Engineer: Which surface of the target does the binder cover?

Analyst: The target is a STAS/SEC14 domain-containing protein from Anaerolineae, and the binder, a nanobody, covers its N-terminal strands and the acidic face of a neighbouring helix. All structures and outcomes here are computed, not measured.

Engineer: These are the sequences, numbered sequentially rather than by an antibody scheme.

Target: MSTVVTILKNDAATLMYHPDTKIVHHVFHKGAHGKQFHEVLDAGLEVLQEFQATKWLSDDRLAGTLLQEDRDWIFNDWFPRVVAEGWKYWAWVLPRQVDSIKNAQETAHMWRPYGLKVMYFSYPEPALLWLAKQD

Starting nanobody: EVQLVESGGGLVQAGGSLRLSCAASGFTISNAGAYWYRQAPGKEREWVAAIRRSGTTNYADSVKGRFTISRDNSKNTVYLQMNSLKPEDTAVYYCNVLRRVSGGRAEEYWGQGTQVTVSS

Computed backbone of the complex, before any changes:
């Protein structure tokens, strides 16, 4: 049985690490922005670096729509920093909204150049399984 | 061998304070993330506070402003200062460490726990 360690937990987000499969895993419980948003993602970067992890599960089902400045920050600042630390596999559990895959495809120009192997999911359990199989 | 030994629990009146200690042996606490959890009878274990290897701290909403996690590297010990205690804080408190070991893997260690009882 794999264990899960809670790194950070507040009303907006839970950040976890799966030591057996080396998966950094966040869940947004509601929309977050600014400092709160940055804090969760930067804490995850610290964990990814510490354990030389390459796998990240984003559970954004309840995250809502990003503000433009947060979108700019995540794709122009955060993504390159995490990739530089060895991030390779991104399982993205998409926001619950109509056409979420289409919306992800429309924003792909912002993250595709970073060379991640990305898979979209509706639920976190298949995402965990897919990530566990990656090298 | 890695060991974590909690101490400092006890009986205290509501509004009082306690300081819990988690003494680590077999590794240097400054190289690991450390966490406090608590478990009240019949309830699931609840995350309380974290101090990451970087020194950054985080707290559960229910204890924020009342509890402070800290680390004294010279004593290889993590502390939880608990102020303004409430009966709802009654639980066994556990120290937990996430340590990087050989092969780049992480291992998780737990102490045996220390009882905190807050009387109304």
């Amino acid at each position: 049985m794999s264990t899960v360690v809670t790194i950070l937990k507040n009303d907006a987000a839970t950040l976890m690490y799966h030591p057996d499969t080396k998966i950094v895993h966040h869940v947004f419980h509601k929309g977050a922005h600014g400092k709160q948003f940055h804090e969760v993602l930067d804490a995850g970067l610290e964990v990814l670096q510490e354990f030389q992890a390459t796998k990240w599960l984003s559970d954004d089902r309840l995250a809502g729509t990003l503000l433009q400045e947060d979108r700019d920050w995540i794709f122009n600042d955060w993504f390159p920093r995490v990739v530089a630390e060895g991030w390779k596999y991104w399982a993205w559990v998409l926001p619950r909204q109509v056409d979420s895959i289409k919306n992800a495809q429309e924003t792909a120009h912002m993250w595709r150049p970073y060379g991640l192997k990305v898979m979209y999911f509706s639920y976190p359990e298949p995402a965990l399984l897919w990530l566990a199989k990656q090298d | 061998e890695v060991q974590l030994v909690e101490s400092g629990g006890g009986l205290v009146q509501a509004g009082g304070s306690l300081r819990l200690s988690c003494a680590a042996s077999g590794f240097t606490i400054s190289n690991a993330g450390a966490y406090w959890y608590r478990q009240a009878p019949g309830k699931e274990r609840e995350w309380v506070a974290a101090i990451r290897r970087s020194g950054t701290t985080n707290y559960a909403d229910s204890v924020k402003g009342r509890f402070t996690i800290s680390r004294d590297n010279s004593k290889n010990t993590v502390y939880l200062q608990m102020n303004s205690l409430k009966p709802e804080d009654t639980a066994v408190y556990y120290c937990n460490v996430l340590r990087r070991v050989s092969g780049g893997r992480a291992e998780e260690y737990w102490g045996q726990g220390t009882q905190v009882t807050v009387s109304s």

What does A50V do in the nanobody's CDR2?

Analyst: It gives a poorer predicted binder. Alanine and valine both only graze target I7, so the extra bulk adds no useful packing.

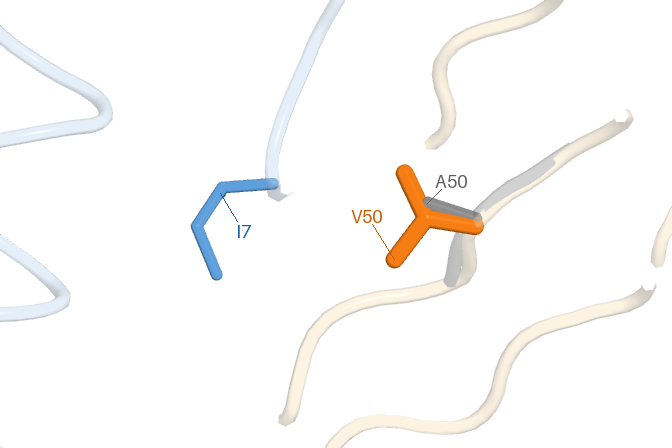
A50V beside target I7, with the old side chain gray, the new one orange and the target blue. Here and below, any dashes link polar atoms that lie close in one sampled model; the description keeps to bonds found in a majority of the models.

Engineer: And G104L, in CDR3?

Analyst: Predicted affinity decreases sharply. The glycine lies lightly against target K22, F51 and Q52, whereas the leucine variant cannot be placed reliably. The loop may need glycine's small size or backbone freedom.

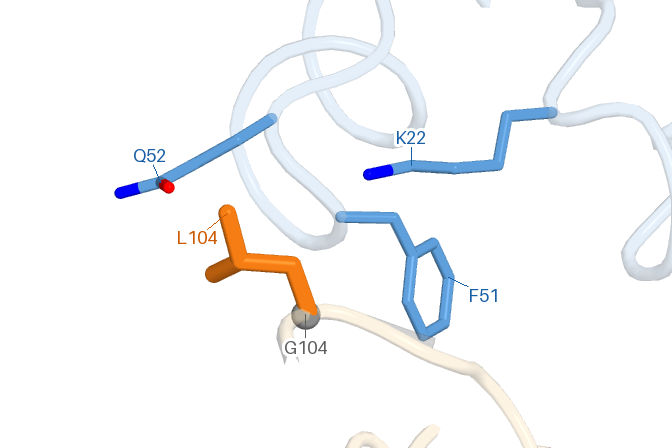
G104L with target K22, F51 and Q52.

Engineer: What about N58F, in CDR2?

Analyst: This is expected to be a stronger binder, and it becomes the running best. Asparagine packs against target L8 and hydrogen-bonds to E39. Phenylalanine gives up that bond but spreads across L8, E39 and A43, plausibly burying more nonpolar surface. Nearby, binder R52 gains a salt bridge to target E50, and binder S54 a backbone hydrogen bond to E46.

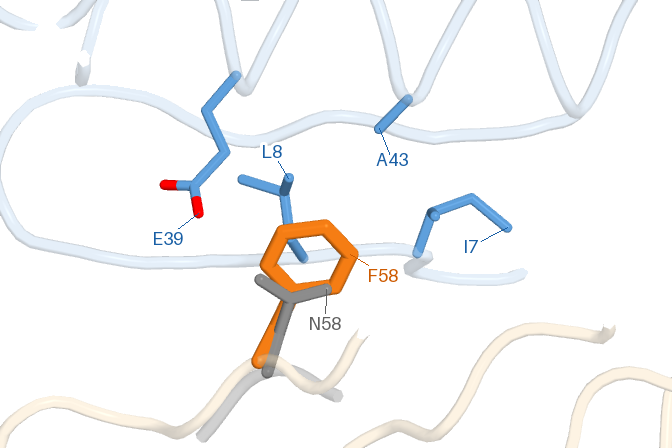
N58F with target I7, L8, E39 and A43.

Engineer: How does F58I compare?

Analyst: It is a much poorer predicted binder. The ring's contacts with target L8, E39 and A43 give way to an uncertain binding arrangement. Isoleucine is also hydrophobic, so shape probably matters.

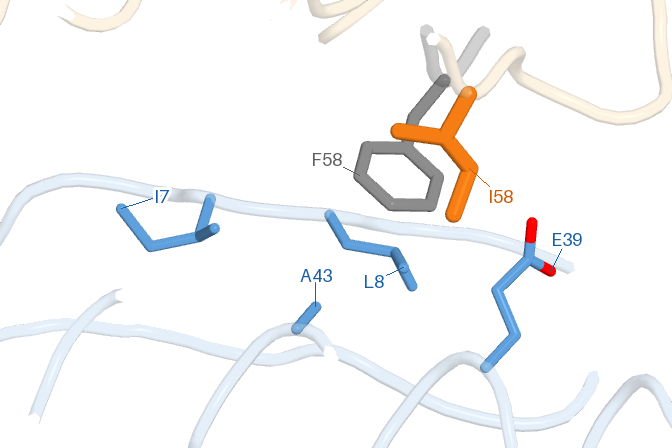
F58I with target I7, L8, E39 and A43.

Engineer: Suppose T57I and F58N come together in CDR2.

Analyst: Predicted affinity decreases. Neither residue at 57 holds a steady contact with the target. Asparagine regains its hydrogen bond to target E39, but the ring's packing on A43 goes, as do the bonds R52 and S54 had gained. That fits losing the phenylalanine, though T57I's share is unknown.

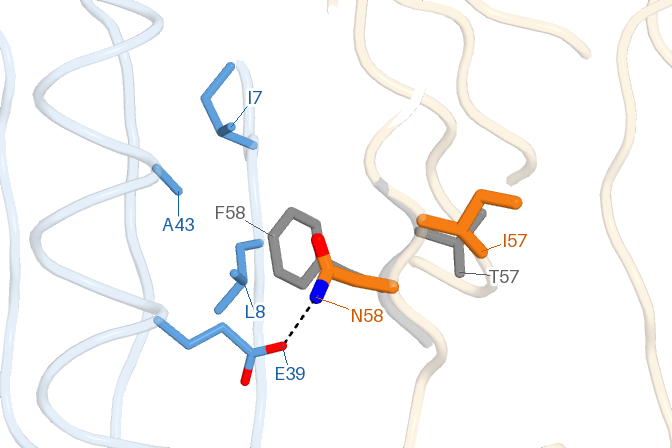
F58N and T57I with target I7, L8, E39 and A43.

Engineer: And F58V?

Analyst: A far weaker binder is expected. Of the ring's partners, valine reaches only target L8, and binder R52 loses its salt bridge to E50. Like isoleucine, valine branches close to the backbone and may be unable to mimic a flat ring.

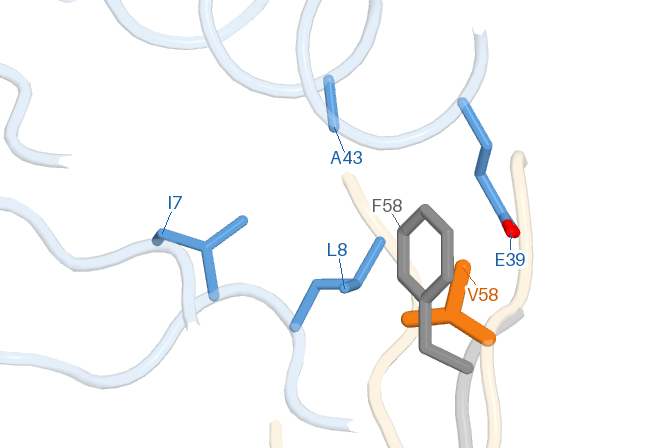
F58V with target I7, L8, E39 and A43.

Engineer: What happens with R53S, also in CDR2?

Analyst: Predicted affinity is essentially unchanged, so the running best stays. Arginine packs against target E50 and forms a salt bridge with it, while serine offers a hydrogen bond. The positive charge appears dispensable here.

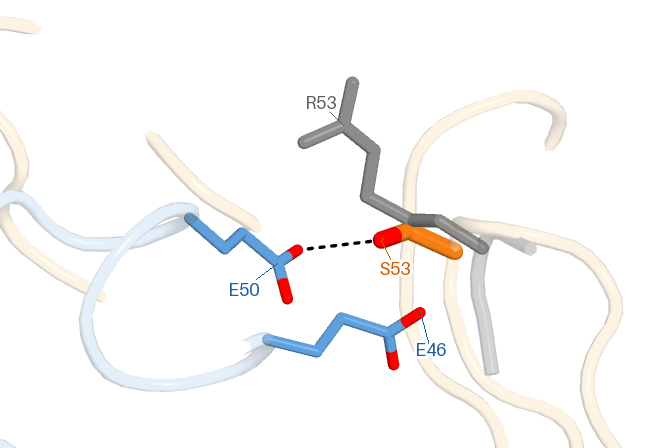
R53S with target E46 and E50.

Engineer: How does R105M fare in CDR3?

Analyst: The result is a poorer predicted binder. Arginine only brushes target F51, and methionine brushes P19, K22 and F51. Such faint contacts don't explain the decline.

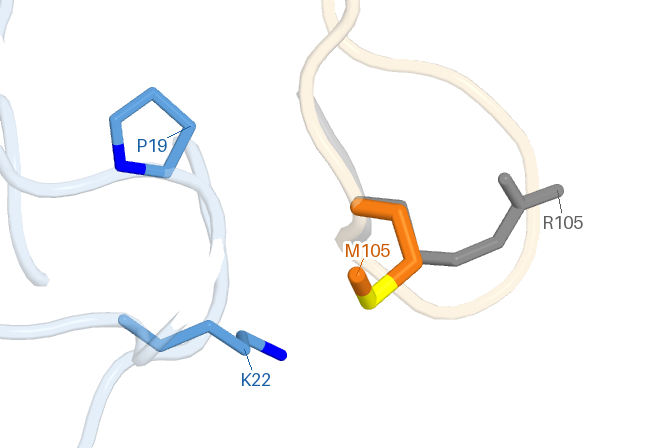
R105M with target P19 and K22.

Engineer: What about R53P?

Analyst: Predicted affinity increases, making this the running best. Proline keeps the packing on target E50 without the salt bridge, and binder R100 stops packing on E50. Since serine brings no gain, proline may help by stiffening CDR2 in a suitable shape.

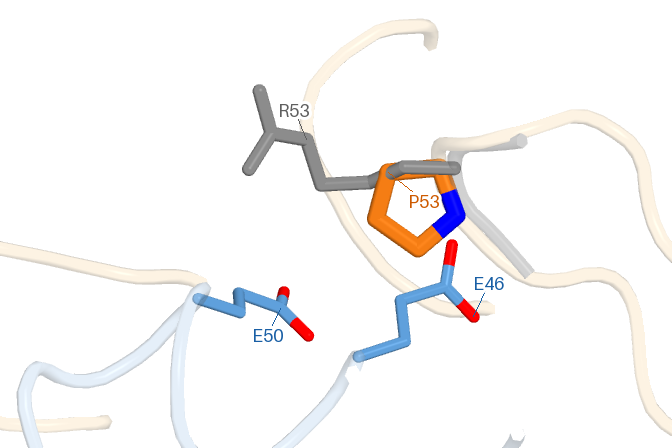
R53P with target E46 and E50.

Engineer: And Y35T, in CDR1?

Analyst: It is expected to be a weaker binder. Tyrosine covers target V5 and I7, but threonine scarcely reaches T6, probably leaving that hydrophobic strand surface poorly covered. Binder R52 and S54 each lose a bond to target E46, although T56 gains one.

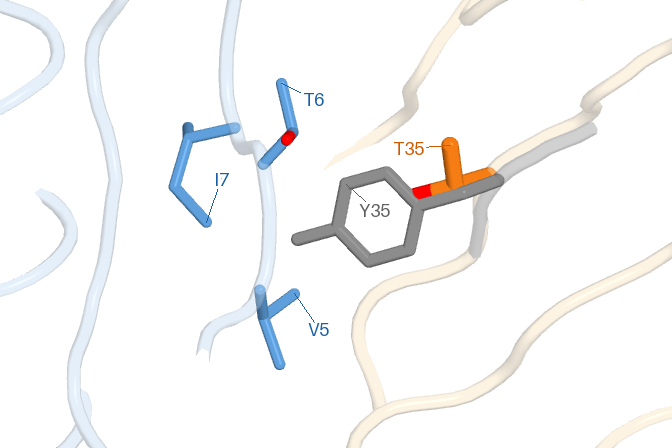
Y35T with target V5, T6 and I7.

Engineer: What does R99P do in CDR3?

Analyst: It makes a much poorer predicted binder. Arginine has only a glancing contact with target F51, yet with proline no dependable complex emerges. Proline restricts the backbone and removes its amide hydrogen, which could distort the base of the loop.

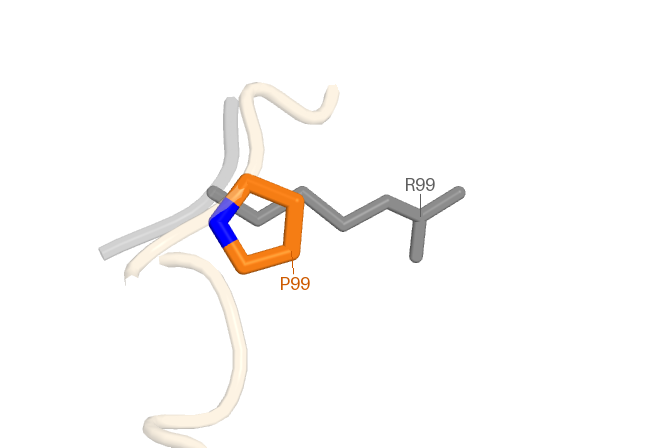
R99P, with the variant laid onto the earlier design's pose and no target residue close enough to draw.

Engineer: Take a step with A34V in CDR1 and R100A in CDR3.

Analyst: The pair gives a better predicted binder and is carried forward. Neither residue at 34 touches the target steadily. Arginine at 100 packs on target F51 and hydrogen-bonds to the backbone of E50, while alanine packs against both without the bond. Alanine may fit more snugly, or valine may support the loops, but neither edit can be credited alone.

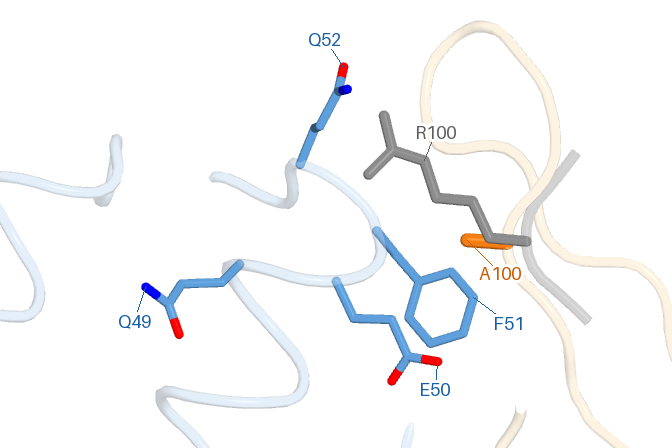
R100A with target Q49, E50, F51 and Q52.

Engineer: How about G33Y, in CDR1?

Analyst: Predicted affinity decreases steeply. Glycine just skims target E50, and the tyrosine variant has no convincing placement. There may be too little room for a ring beside the helix.

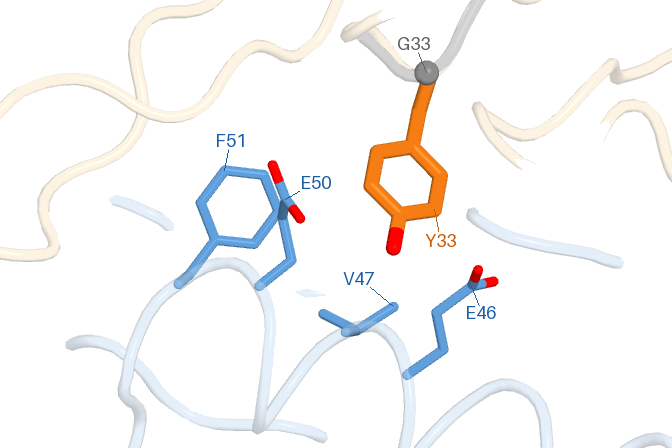
G33Y with target E46, V47, E50 and F51.

Engineer: And A106E, in CDR3?

Analyst: It is expected to be a much weaker binder. Alanine rests on target F51, and glutamate keeps that contact while adding packing and a hydrogen bond with Y17. However, binder A100 loses its packing on E50, and the backbone bond to target K22 moves from G103 to G104. Burying a charge beside aromatic rings may cost more than the new contacts return.

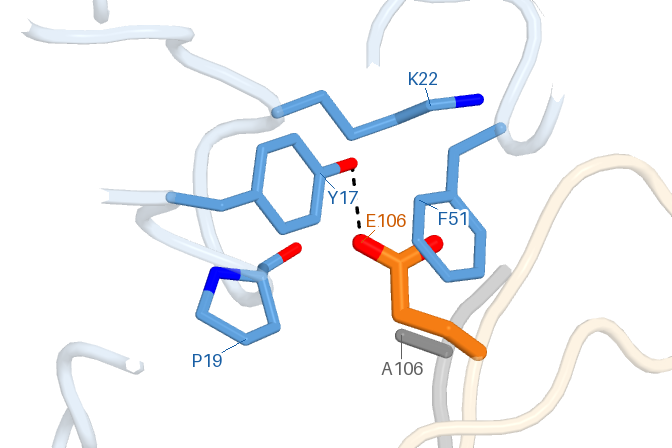
A106E with target Y17, P19, K22 and F51.

Engineer: What if Y35I and F58M are combined?

Analyst: That is a far poorer predicted binder. The tyrosine covers target V5 and I7, and the phenylalanine L8 and A43. With both rings replaced, the model finds no trustworthy arrangement, and the loss cannot be divided between the edits.

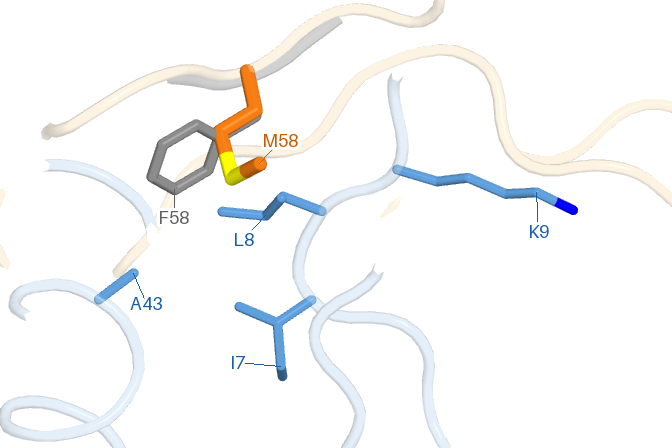
F58M, with the variant laid onto the earlier design's pose, beside target I7, L8, K9 and A43.

Engineer: And S54Y in CDR2 with G104I in CDR3?

Analyst: Predicted affinity decreases greatly. Serine hydrogen-bonds to target E46 through its side chain and backbone, whereas tyrosine hardly meets it. Of the glycine's light contacts, isoleucine keeps only target K22, and binder G103 loses its bond to that lysine. Either edit could be responsible, though the result echoes G104L.

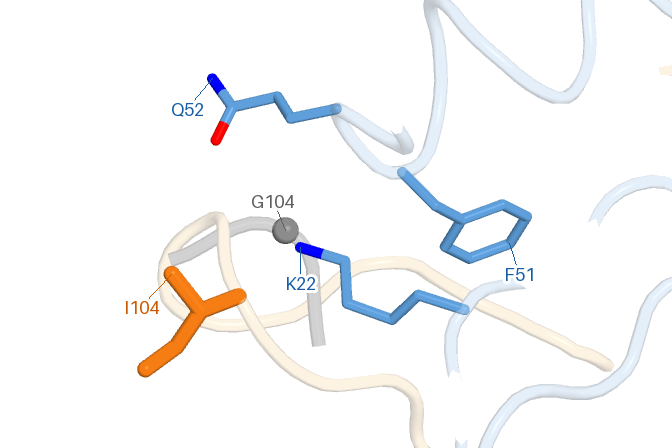
G104I with target K22, F51 and Q52.

Engineer: Which design is best overall?

Analyst: The one carrying A34V, R53P, N58F and R100A. It is a far better predicted binder than the start, with a confidently modelled interface.

Final nanobody: EVQLVESGGGLVQAGGSLRLSCAASGFTISNAGVYWYRQAPGKEREWVAAIRPSGTTFYADSVKGRFTISRDNSKNTVYLQMNSLKPEDTAVYYCNVLRAVSGGRAEEYWGQGTQVTVSS

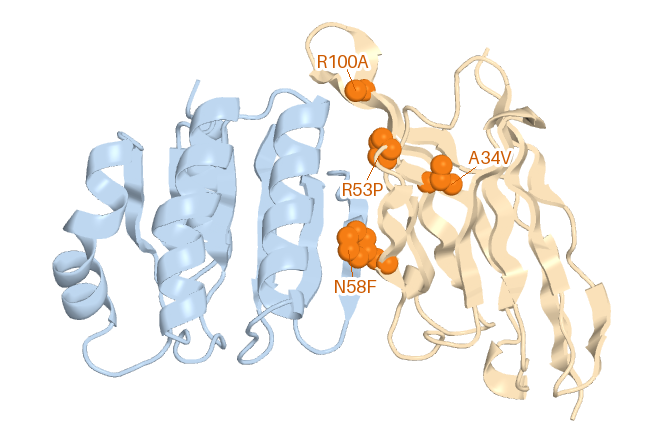
The whole final complex, with the target pale blue, the binder pale orange and side chains that differ from the start as orange spheres.

Engineer: So what does this target want from a binder?

Analyst: The predictions favor aromatic rings over its strands, with binder Y35 on target V5 and I7, and F58 on L8 and the helix residue A43. Framework Y37 and W47, never varied, hydrogen-bond to the backbone of target T6, and W47 packs along the strand.

At the acidic helix, the favored design pairs binder R52 with target E46 and E50, uses a small polar S54 to bond to E46, and sets proline at 53. Around target F51 it places nonpolar L98, A100 and A106, with A100 supported only in combination with V34.

The predictions argue against bulk at binder positions 33 and 104, valine at 50, small or branched replacements for the rings, proline at 99, methionine at 105 and glutamate at 106.